# Shaping a nanobody against a bacterial ferredoxin

The target is a ferredoxin from Betaproteobacteria, or possibly one domain of it. Its binding site spans strands, loops and helices, and mixes aromatic, aliphatic and charged side chains. All structures and binding effects here are model predictions, and experiments might show otherwise.

Target sequence: MKTEFDCQQCGACCAYFRVSFYWGEADDAPGGTVPVALTESVTPLRRCMQGTNSKQPRCVALGGQIGQQVACGIYAHRSTTCQELMPGDEKCLKARRHHGLPA

Starting nanobody: QVKLQESGGGLVQPGGSLRLSCASSVPLYSFTSHGWYRQAPGKQRELVAGIDPKGLTKYADSVKGRFTISRDDAKNTVFLQMNSLTTEDTAVYYCNAVYDRFFGDDEYWGQGTQVTVSS

Computed backbone of the complex, before any changes:
Amino acid sequence: MKTEFDCQQCGACCAYFRVSFYWGEADDAPGGTVPVALTESVTPLRRCMQGTNSKQPRCVALGGQIGQQVACGIYAHRSTTCQELMPGDEKCLKARRHHGLPA
Amino acid sequence: QVKLQESGGGLVQPGGSLRLSCASSVPLYSFTSHGWYRQAPGKQRELVAGIDPKGLTKYADSVKGRFTISRDDAKNTVFLQMNSLTTEDTAVYYCNAVYDRFFGDDEYWGQGTQVTVSS
Repeated sequence: MKTEFDCQQCGACCAYFRVSFYWGEADDAPGGTVPVALTESVTPLRRCMQGTNSKQPRCVALGGQIGQQVACGIYAHRSTTCQELMPGDEKCLKARRHHGLPA
Repeated sequence: QVKLQESGGGLVQPGGSLRLSCASSVPLYSFTSHGWYRQAPGKQRELVAGIDPKGLTKYADSVKGRFTISRDDAKNTVFLQMNSLTTEDTAVYYCNAVYDRFFGDDEYWGQGTQVTVSS
């Protein structure tokens, strides 16, 4: 049986949480990979993905329809915050319930 | 329970030096970044310096060249070396640690240590 959750067929977290990380992970910093043009400042030390610091969050890099087929347009360049995502975590389930998906 | 404890503050003459320490009750690799902030009476808290696990640093313009942030992972401690101090550096200094997670972020602050630069 496959795991019950596949983030590329879900997308709920990318449209629920603020996705923030240390400024050094943006590609205008040494060793950074996240396209800085898709980010905005949160604090002097931290940036977030555009669209995620909002009352109706949706990451600017998220394509497709929530709960069906989604893709991150910068998947190979994601921040460590996104790379550490664990499908099925309680907060992942909370995001799915927010979007009306089975949890 | 995560605790951050600052030490090393005190009274120093202009031109002097101090080294602040921020001891963490957990390994520093539990966090994605560390910072030092300061707040003078009647002013807003401002960034002084930041550092990540790879050693990438950032400094406020007002302290560049005078202050150095560093970390010692074996001692679970972050340091701020402050040289060439002026009266404008008088403030309470707070250490900060952040763990950015997809499902939210955890942010911790110490209680602060007073630095007073006076003749």

At the start, the binder's CDR1, CDR2 and framework meet the target around Tyr22, Trp23, Pro44 and Leu45. Its CDR3 loop reaches target Arg18, Arg46 and a largely hydrophobic patch around Phe17 and Leu85. All mutations are in the binder.

## Mutant 1

What happens when D100I replaces a CDR3 acid with a hydrophobic residue? It is predicted to improve binding and is carried forward. Binder Asp100 had a salt bridge to target Arg46 and a hydrogen bond to target Ser20. Isoleucine gives up both, but still lies against target Ser20, Phe21 and Arg46 and adds Tyr22. Nonpolar cover may suit this partly aromatic strand better than a charge that must shed water.

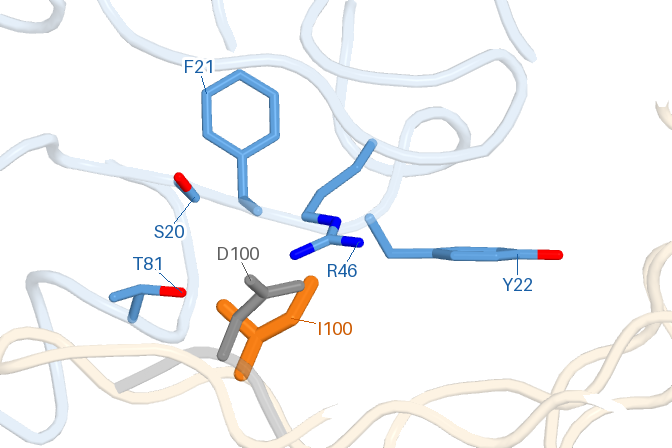
D100I, with the old side chain gray, the new one orange, and target Ser20, Phe21, Tyr22 and Arg46 blue. The close-ups each come from a single predicted structure, whose polar contacts are dashed; a bond that most other predictions lack is treated as absent in the text.

## Mutant 2

How does T32I/S33N/F103V/D105G, spanning CDR1 and CDR3, fare? It is predicted to bind far worse, and no reliable complex emerges. Binder Thr32 and Ser33 touched target Tyr22, binder Phe103 lay against a surface including target Phe17 and Leu85, and binder Asp105 paired with target Arg18 and Arg46. Losing the ring and the charge is plausibly costly, but the effects cannot be separated.

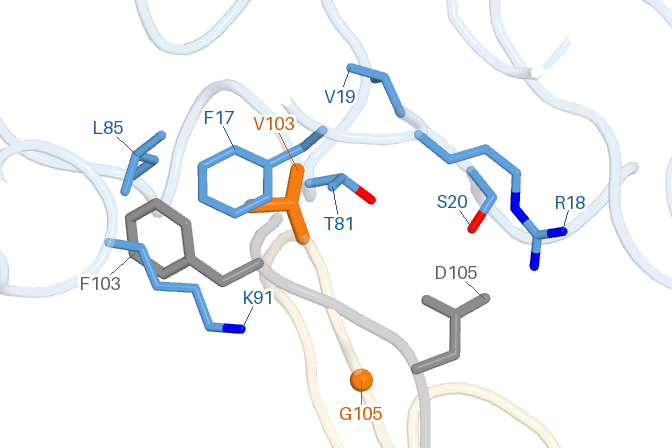
F103V and D105G beside target Phe17, Arg18, Leu85 and Lys91.

## Mutant 3

What does F102H, a smaller and more polar ring in CDR3, do? Predicted affinity decreases. Binder Phe102 nestles among target Cys13, Cys14, Phe17, Val19, Thr81, Cys82 and Leu85. Histidine loses the cysteines, suggesting that it fills this hydrophobic pocket less well.

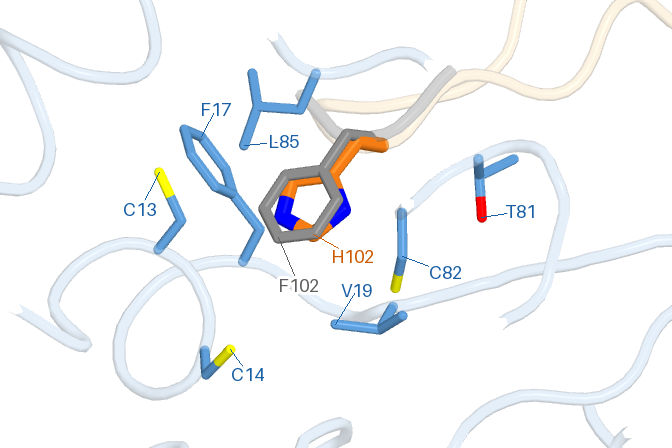
F102H among target Cys13, Cys14, Phe17, Cys82 and Leu85.

## Mutant 4

How does P53Y in CDR2 affect the design? It is predicted to impair binding severely. Binder Pro53 has no consistent contact with the target, and the mutant cannot be placed with certainty, so contacts do not explain the result. Proline may help shape the loop.

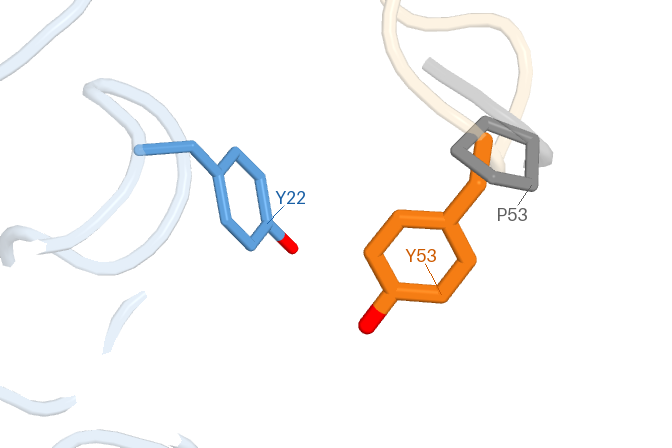
P53Y shown with target Tyr22.

## Mutant 5

What if G35R puts a long, charged side chain in CDR1? Predicted affinity decreases sharply, leaving no dependable binding geometry. Binder Gly35 only grazes target Leu45, and there may be no room for arginine beside that nonpolar residue.

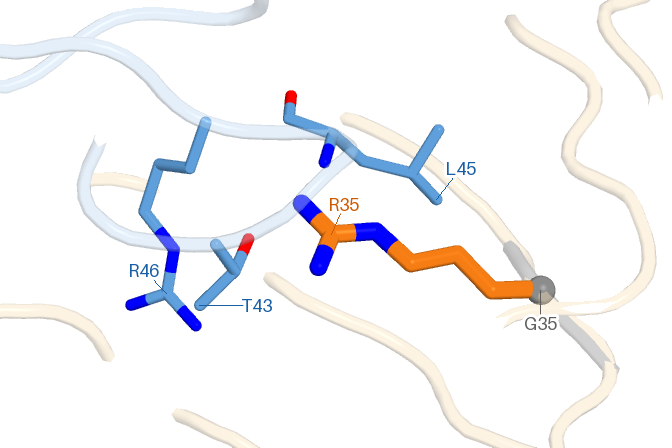
G35R laid onto the earlier design's pose, with target Thr43, Leu45 and Arg46.

## Mutant 6

What comes of F103L, which trades a CDR3 ring for a branched chain? It is predicted to bind worse. Binder Phe103 rests against target Phe17, Leu85, Asp89, Lys91 and Cys92. The mutant's placement is uncertain, but hydrophobicity alone seems insufficient here, and the ring's broad face probably matters.

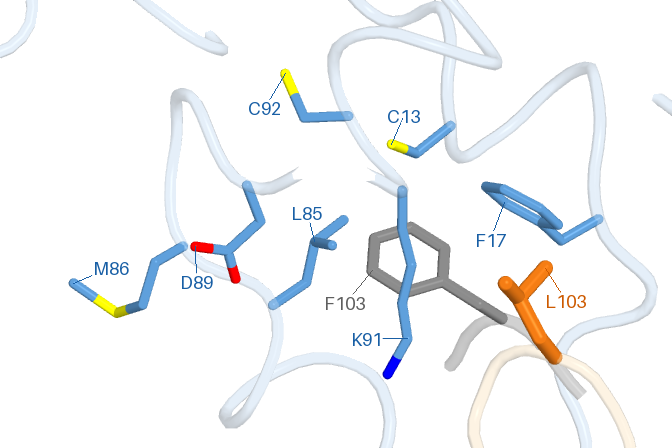
F103L near target Phe17, Leu85, Asp89, Lys91 and Cys92.

## Mutant 7

Where does T57W/R101M/F102M/D105N lead? It is predicted to be strongly deleterious, with no trustworthy model of the complex. Binder Arg101 sat near target Lys91, so methionine could ease a repulsion. However, the mutant also removes the ring in the pocket and the charge facing target Arg18 and Arg46, and adds bulk to CDR2 near target Trp23. Any of these could contribute.

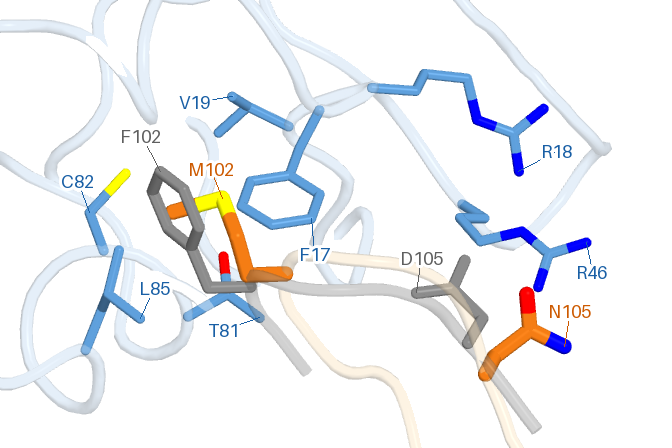
F102M and D105N with target Phe17, Arg18, Arg46 and Leu85.

## Mutant 8

What is the effect of F102S, a small polar replacement? It is predicted to bind far worse, and the model cannot settle on a placement. Serine presumably leaves the pocket around target Phe17 and Leu85 unfilled, and its hydroxyl offers little to nonpolar walls.

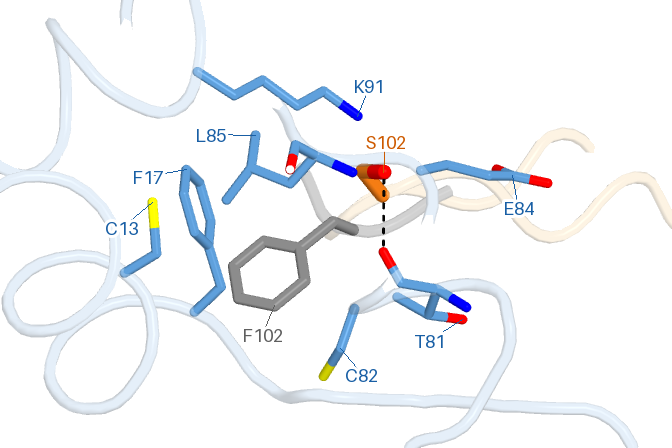
F102S with target Cys13, Phe17, Thr81 and Leu85.

## Mutant 9

How does S33H/D52L/L56M/D105E, touching every CDR, compare with the best design so far? Predicted affinity decreases. Binder Glu105 keeps the salt bridges to target Arg18 and Arg46 and adds a hydrogen bond to target Ser20. But binder residue 33 shifts from target Tyr22 to Leu45 and Arg46, and binder residue 56 loses its backbone hydrogen bond to target Tyr22. Disturbance around that tyrosine may outweigh any gain.

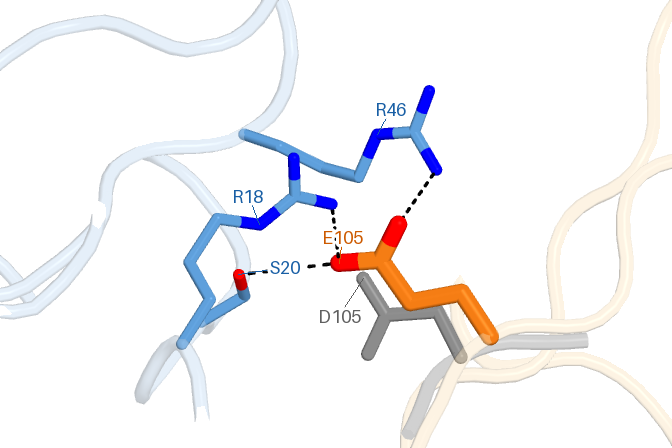
D105E beside target Arg18, Ser20 and Arg46.

## Mutant 10

What does one extra carbon in CDR3, V98L, change? It is predicted to be neutral, so valine stays. Binder Val98 sits against target Arg46, whereas leucine only skims target Leu45 and Arg46. Binder Leu56 loses its hydrogen bond to target Tyr22 while binder Asp105 gains contact with target Arg46, so the shifts may roughly cancel.

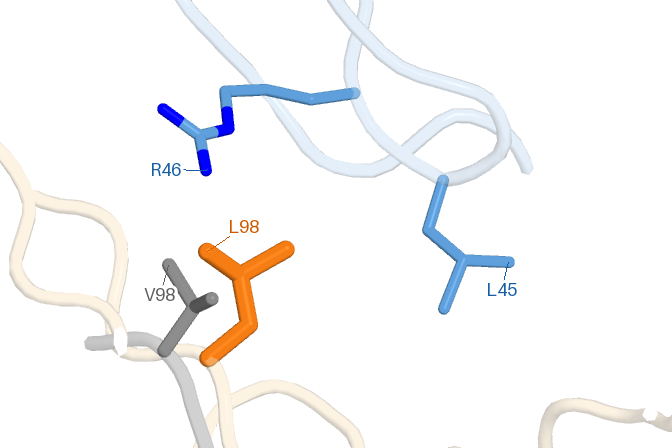
V98L next to target Leu45 and Arg46.

## Mutant 11

What happens when F102W offers the pocket a larger ring? It is predicted to impair binding. Tryptophan keeps most pocket contacts and hydrogen-bonds to the backbone of target Thr81. Elsewhere, binder Leu56 loses its bond to target Tyr22 and binder Val98 loses contact with target Arg46, so accommodating the bulk may unsettle the wider interface.

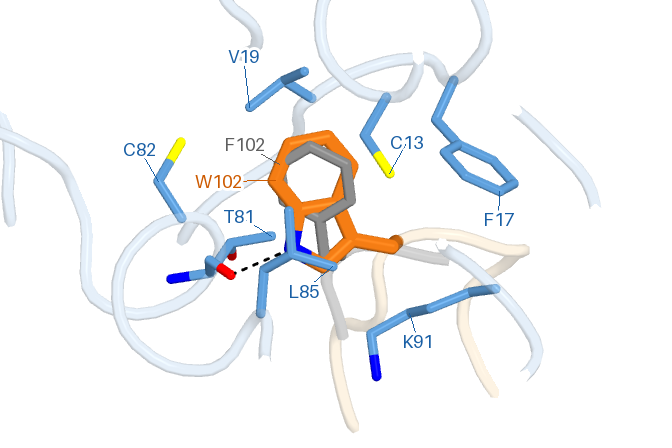
F102W among target Phe17, Val19, Thr81, Leu85 and Lys91.

## Mutant 12

And what of F102A, which leaves only a methyl group? It is predicted to bind worse. Alanine reaches only target Thr81. The penalty is milder than with serine, perhaps because alanine is at least nonpolar.

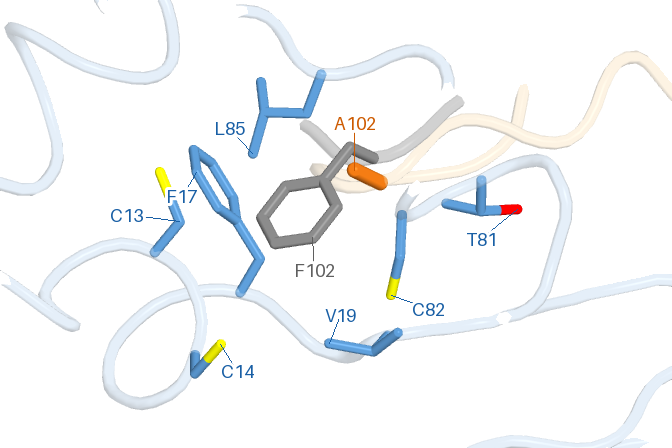
F102A with target Phe17, Val19, Thr81 and Leu85.

## Mutant 13

What follows when D52A trims an acid from CDR2? Predicted affinity increases, and D52A joins D100I in the best design so far. Binder Asp52 touched target Tyr22, while alanine touches both Tyr22 and Trp23. Binder framework residue Tyr37 also gains contact with target Pro44, although binder Ser33 and Leu56 lose interactions with target Tyr22. A small uncharged group probably sits more comfortably beside these rings than a carboxylate.

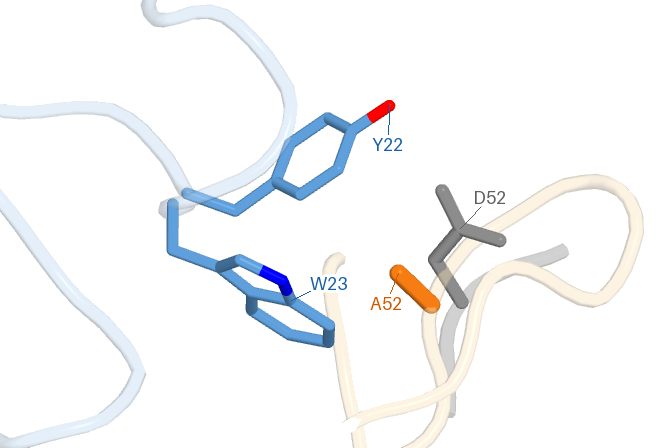
D52A beside target Tyr22 and Trp23.

## Mutant 14

How does T32N/F102H/G104D/D105E, mostly in CDR3, turn out? It is predicted to be beneficial, and all four mutations are carried forward. Binder Asn32 stays against target Tyr22. Binder Asp104 forms a salt bridge with target Lys91 that glycine could not, and binder Glu105 holds target Arg18 and Arg46 while adding a hydrogen bond to Ser20. Binder Ser33 gains a hydrogen bond to target Trp23.

Binder His102 lies outside the pocket, making a backbone hydrogen bond to target Glu84, while binder Phe103 covers target Phe17, Val19, Thr81 and Leu85. F102H alone was predicted to be deleterious, so the loop's new arrangement may be what accommodates it. No single mutation can take the credit.

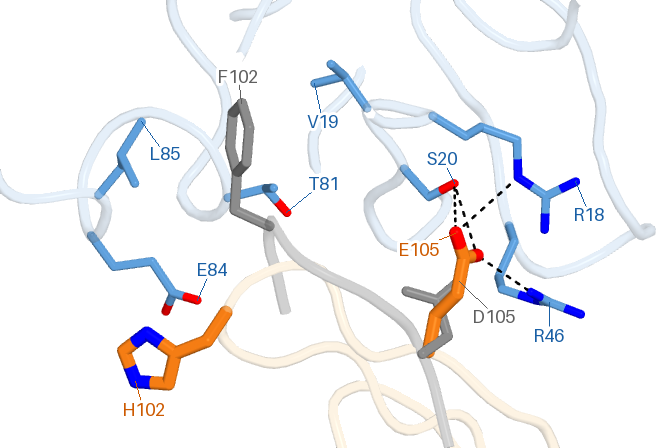
F102H and D105E with target Arg18, Ser20, Arg46 and Glu84.

## Mutant 15

What does G50A do by adding a methyl group to CDR2? Predicted affinity is essentially unchanged, and glycine is retained. Alanine turns glancing contacts with target Trp23 and Leu45 into closer ones. That gain may be offset as binder Ser33 loses packing against target Tyr22, and binder His102 against target Glu84.

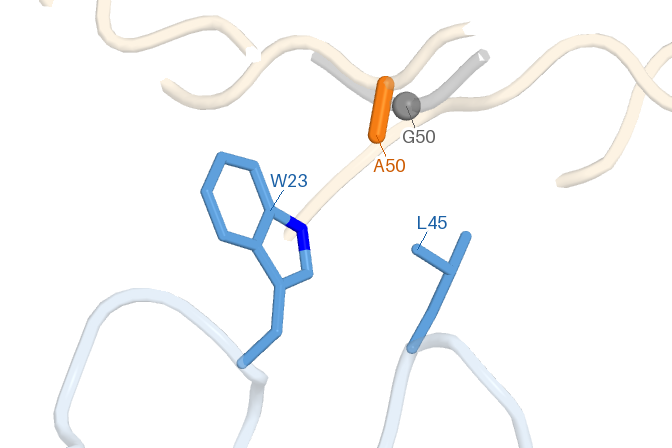
G50A near target Trp23 and Leu45.

## Mutant 16

What if N32L makes this CDR1 position hydrophobic? The mutant is predicted to bind worse. Both side chains touch target Tyr22, and binder Arg101 even gains a salt bridge to target Glu84, so the contacts do not account for the decline.

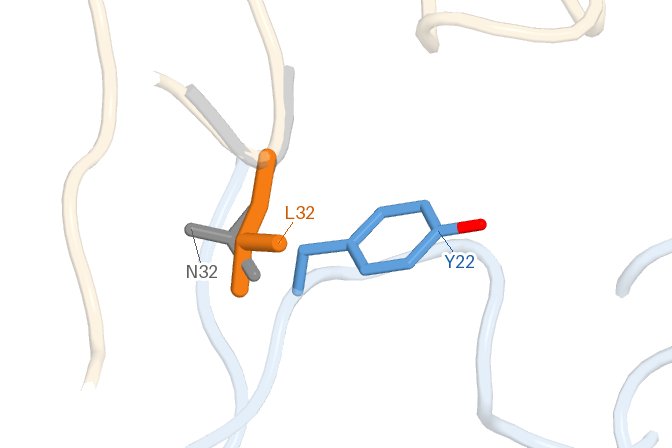
N32L beside target Tyr22.

## Mutant 17

How does F103D, another acid in CDR3, fare? It is predicted to impair binding. Aspartate keeps contact with target Lys91 but abandons Phe17, Val19, Thr81 and Leu85. Binder His102 also loses its hydrogen bond to target Glu84, and binder Asp104 its salt bridge. The ring appears both to cover the hydrophobic patch and to position its neighbours.

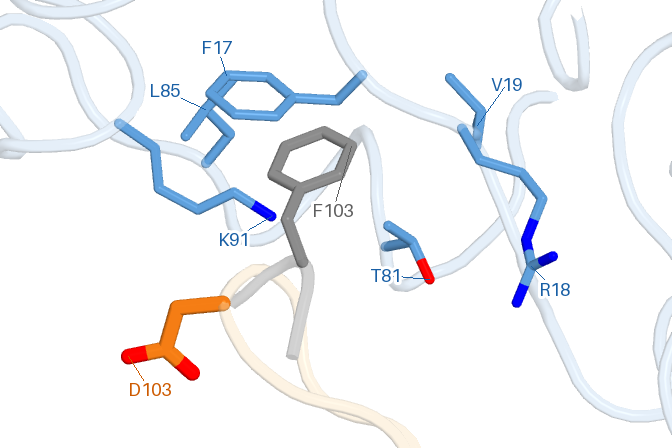
F103D with target Phe17, Val19, Thr81, Leu85 and Lys91.

## Mutant 18

What results from I51V/I100P/R101G/H102F? Predicted affinity decreases greatly. Binder Phe102 returns to the hydrophobic patch, but binder Pro100 loses isoleucine's hold on target Ser20, Phe21 and Arg46. Binder positions 51 and 101 remain marginal contacts, while binder Ser33 and Tyr37 lose interactions. Adjacent proline and glycine may reshape CDR3, though no mutation is isolated here.

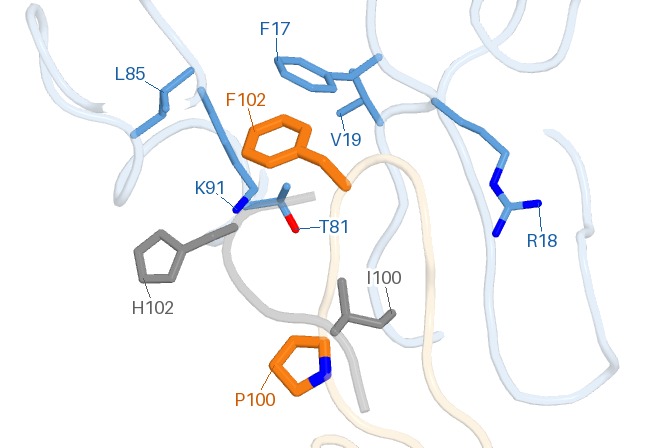
H102F and I100P, with the old binder laid onto the new pose, near target Phe17, Val19, Thr81 and Leu85.

## Mutant 19

What does H34N/F103Y/D104R/E105D bring? It is predicted to be deleterious. Binder Tyr103 touches only target Lys91, and binder Arg104 loses the salt bridge to that like-charged lysine. Binder Asp105 keeps the polar bonds that glutamate made, and binder residue 34 still just brushes target Leu45. Positions 103 and 104 are therefore the likelier causes.

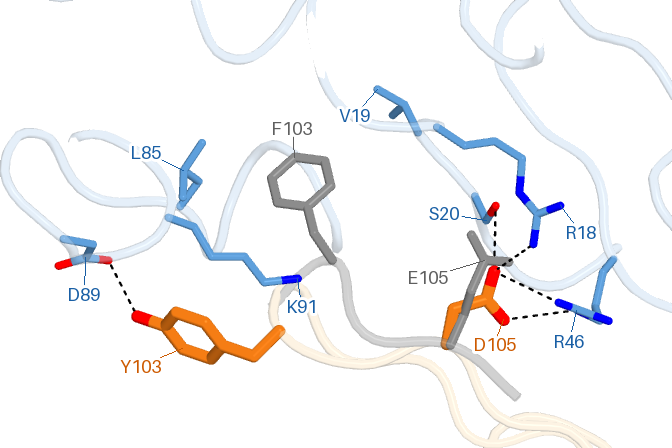
F103Y and E105D with target Arg18, Ser20, Arg46, Leu85 and Lys91.

## The resulting design

The overall best is mutant 14, which carries T32N/D52A/D100I/F102H/G104D/D105E relative to the start. It is predicted to bind far better than the starting nanobody, and its interface is modelled with confidence.

Final nanobody: QVKLQESGGGLVQPGGSLRLSCASSVPLYSFNSHGWYRQAPGKQRELVAGIAPKGLTKYADSVKGRFTISRDDAKNTVFLQMNSLTTEDTAVYYCNAVYIRHFDEDEYWGQGTQVTVSS

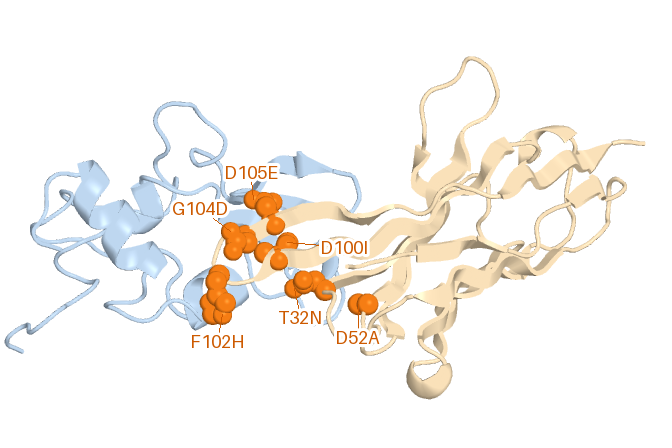
The whole final complex, with the target pale blue, the binder pale orange and the side chains that differ from the start as orange spheres.

## What this target wants

The predictions favor a phenylalanine from CDR3 on the patch formed by target Phe17, Val19, Thr81 and Leu85. Binder position 102 fills it initially, and position 103 does so in the final design, with binder His102 turned toward target Glu84. Nearby, they favor acids facing positive charges: binder Asp104 for target Lys91, and an acid at binder position 105 for target Arg18 and Arg46. The unchanged binder Glu107 also pairs with target Arg46.

Along target Ser20 to Trp23, the preference is for nonpolar isoleucine at binder position 100 and small alanine at 52, though asparagine is favored over leucine at 32. Binder Tyr37 and Leu47 cover target Pro44 and Leu45, while binder Ser33, Leu56 and Lys58 meet target Trp23.

The predictions argue against leaving the hydrophobic patch without a phenyl ring, replacing binder Phe103, or putting bulky residues in place of binder Gly35 or Pro53. Removing the acids at binder positions 104 and 105 or placing proline at 100 also looks unfavorable, although that evidence comes only from combined mutations.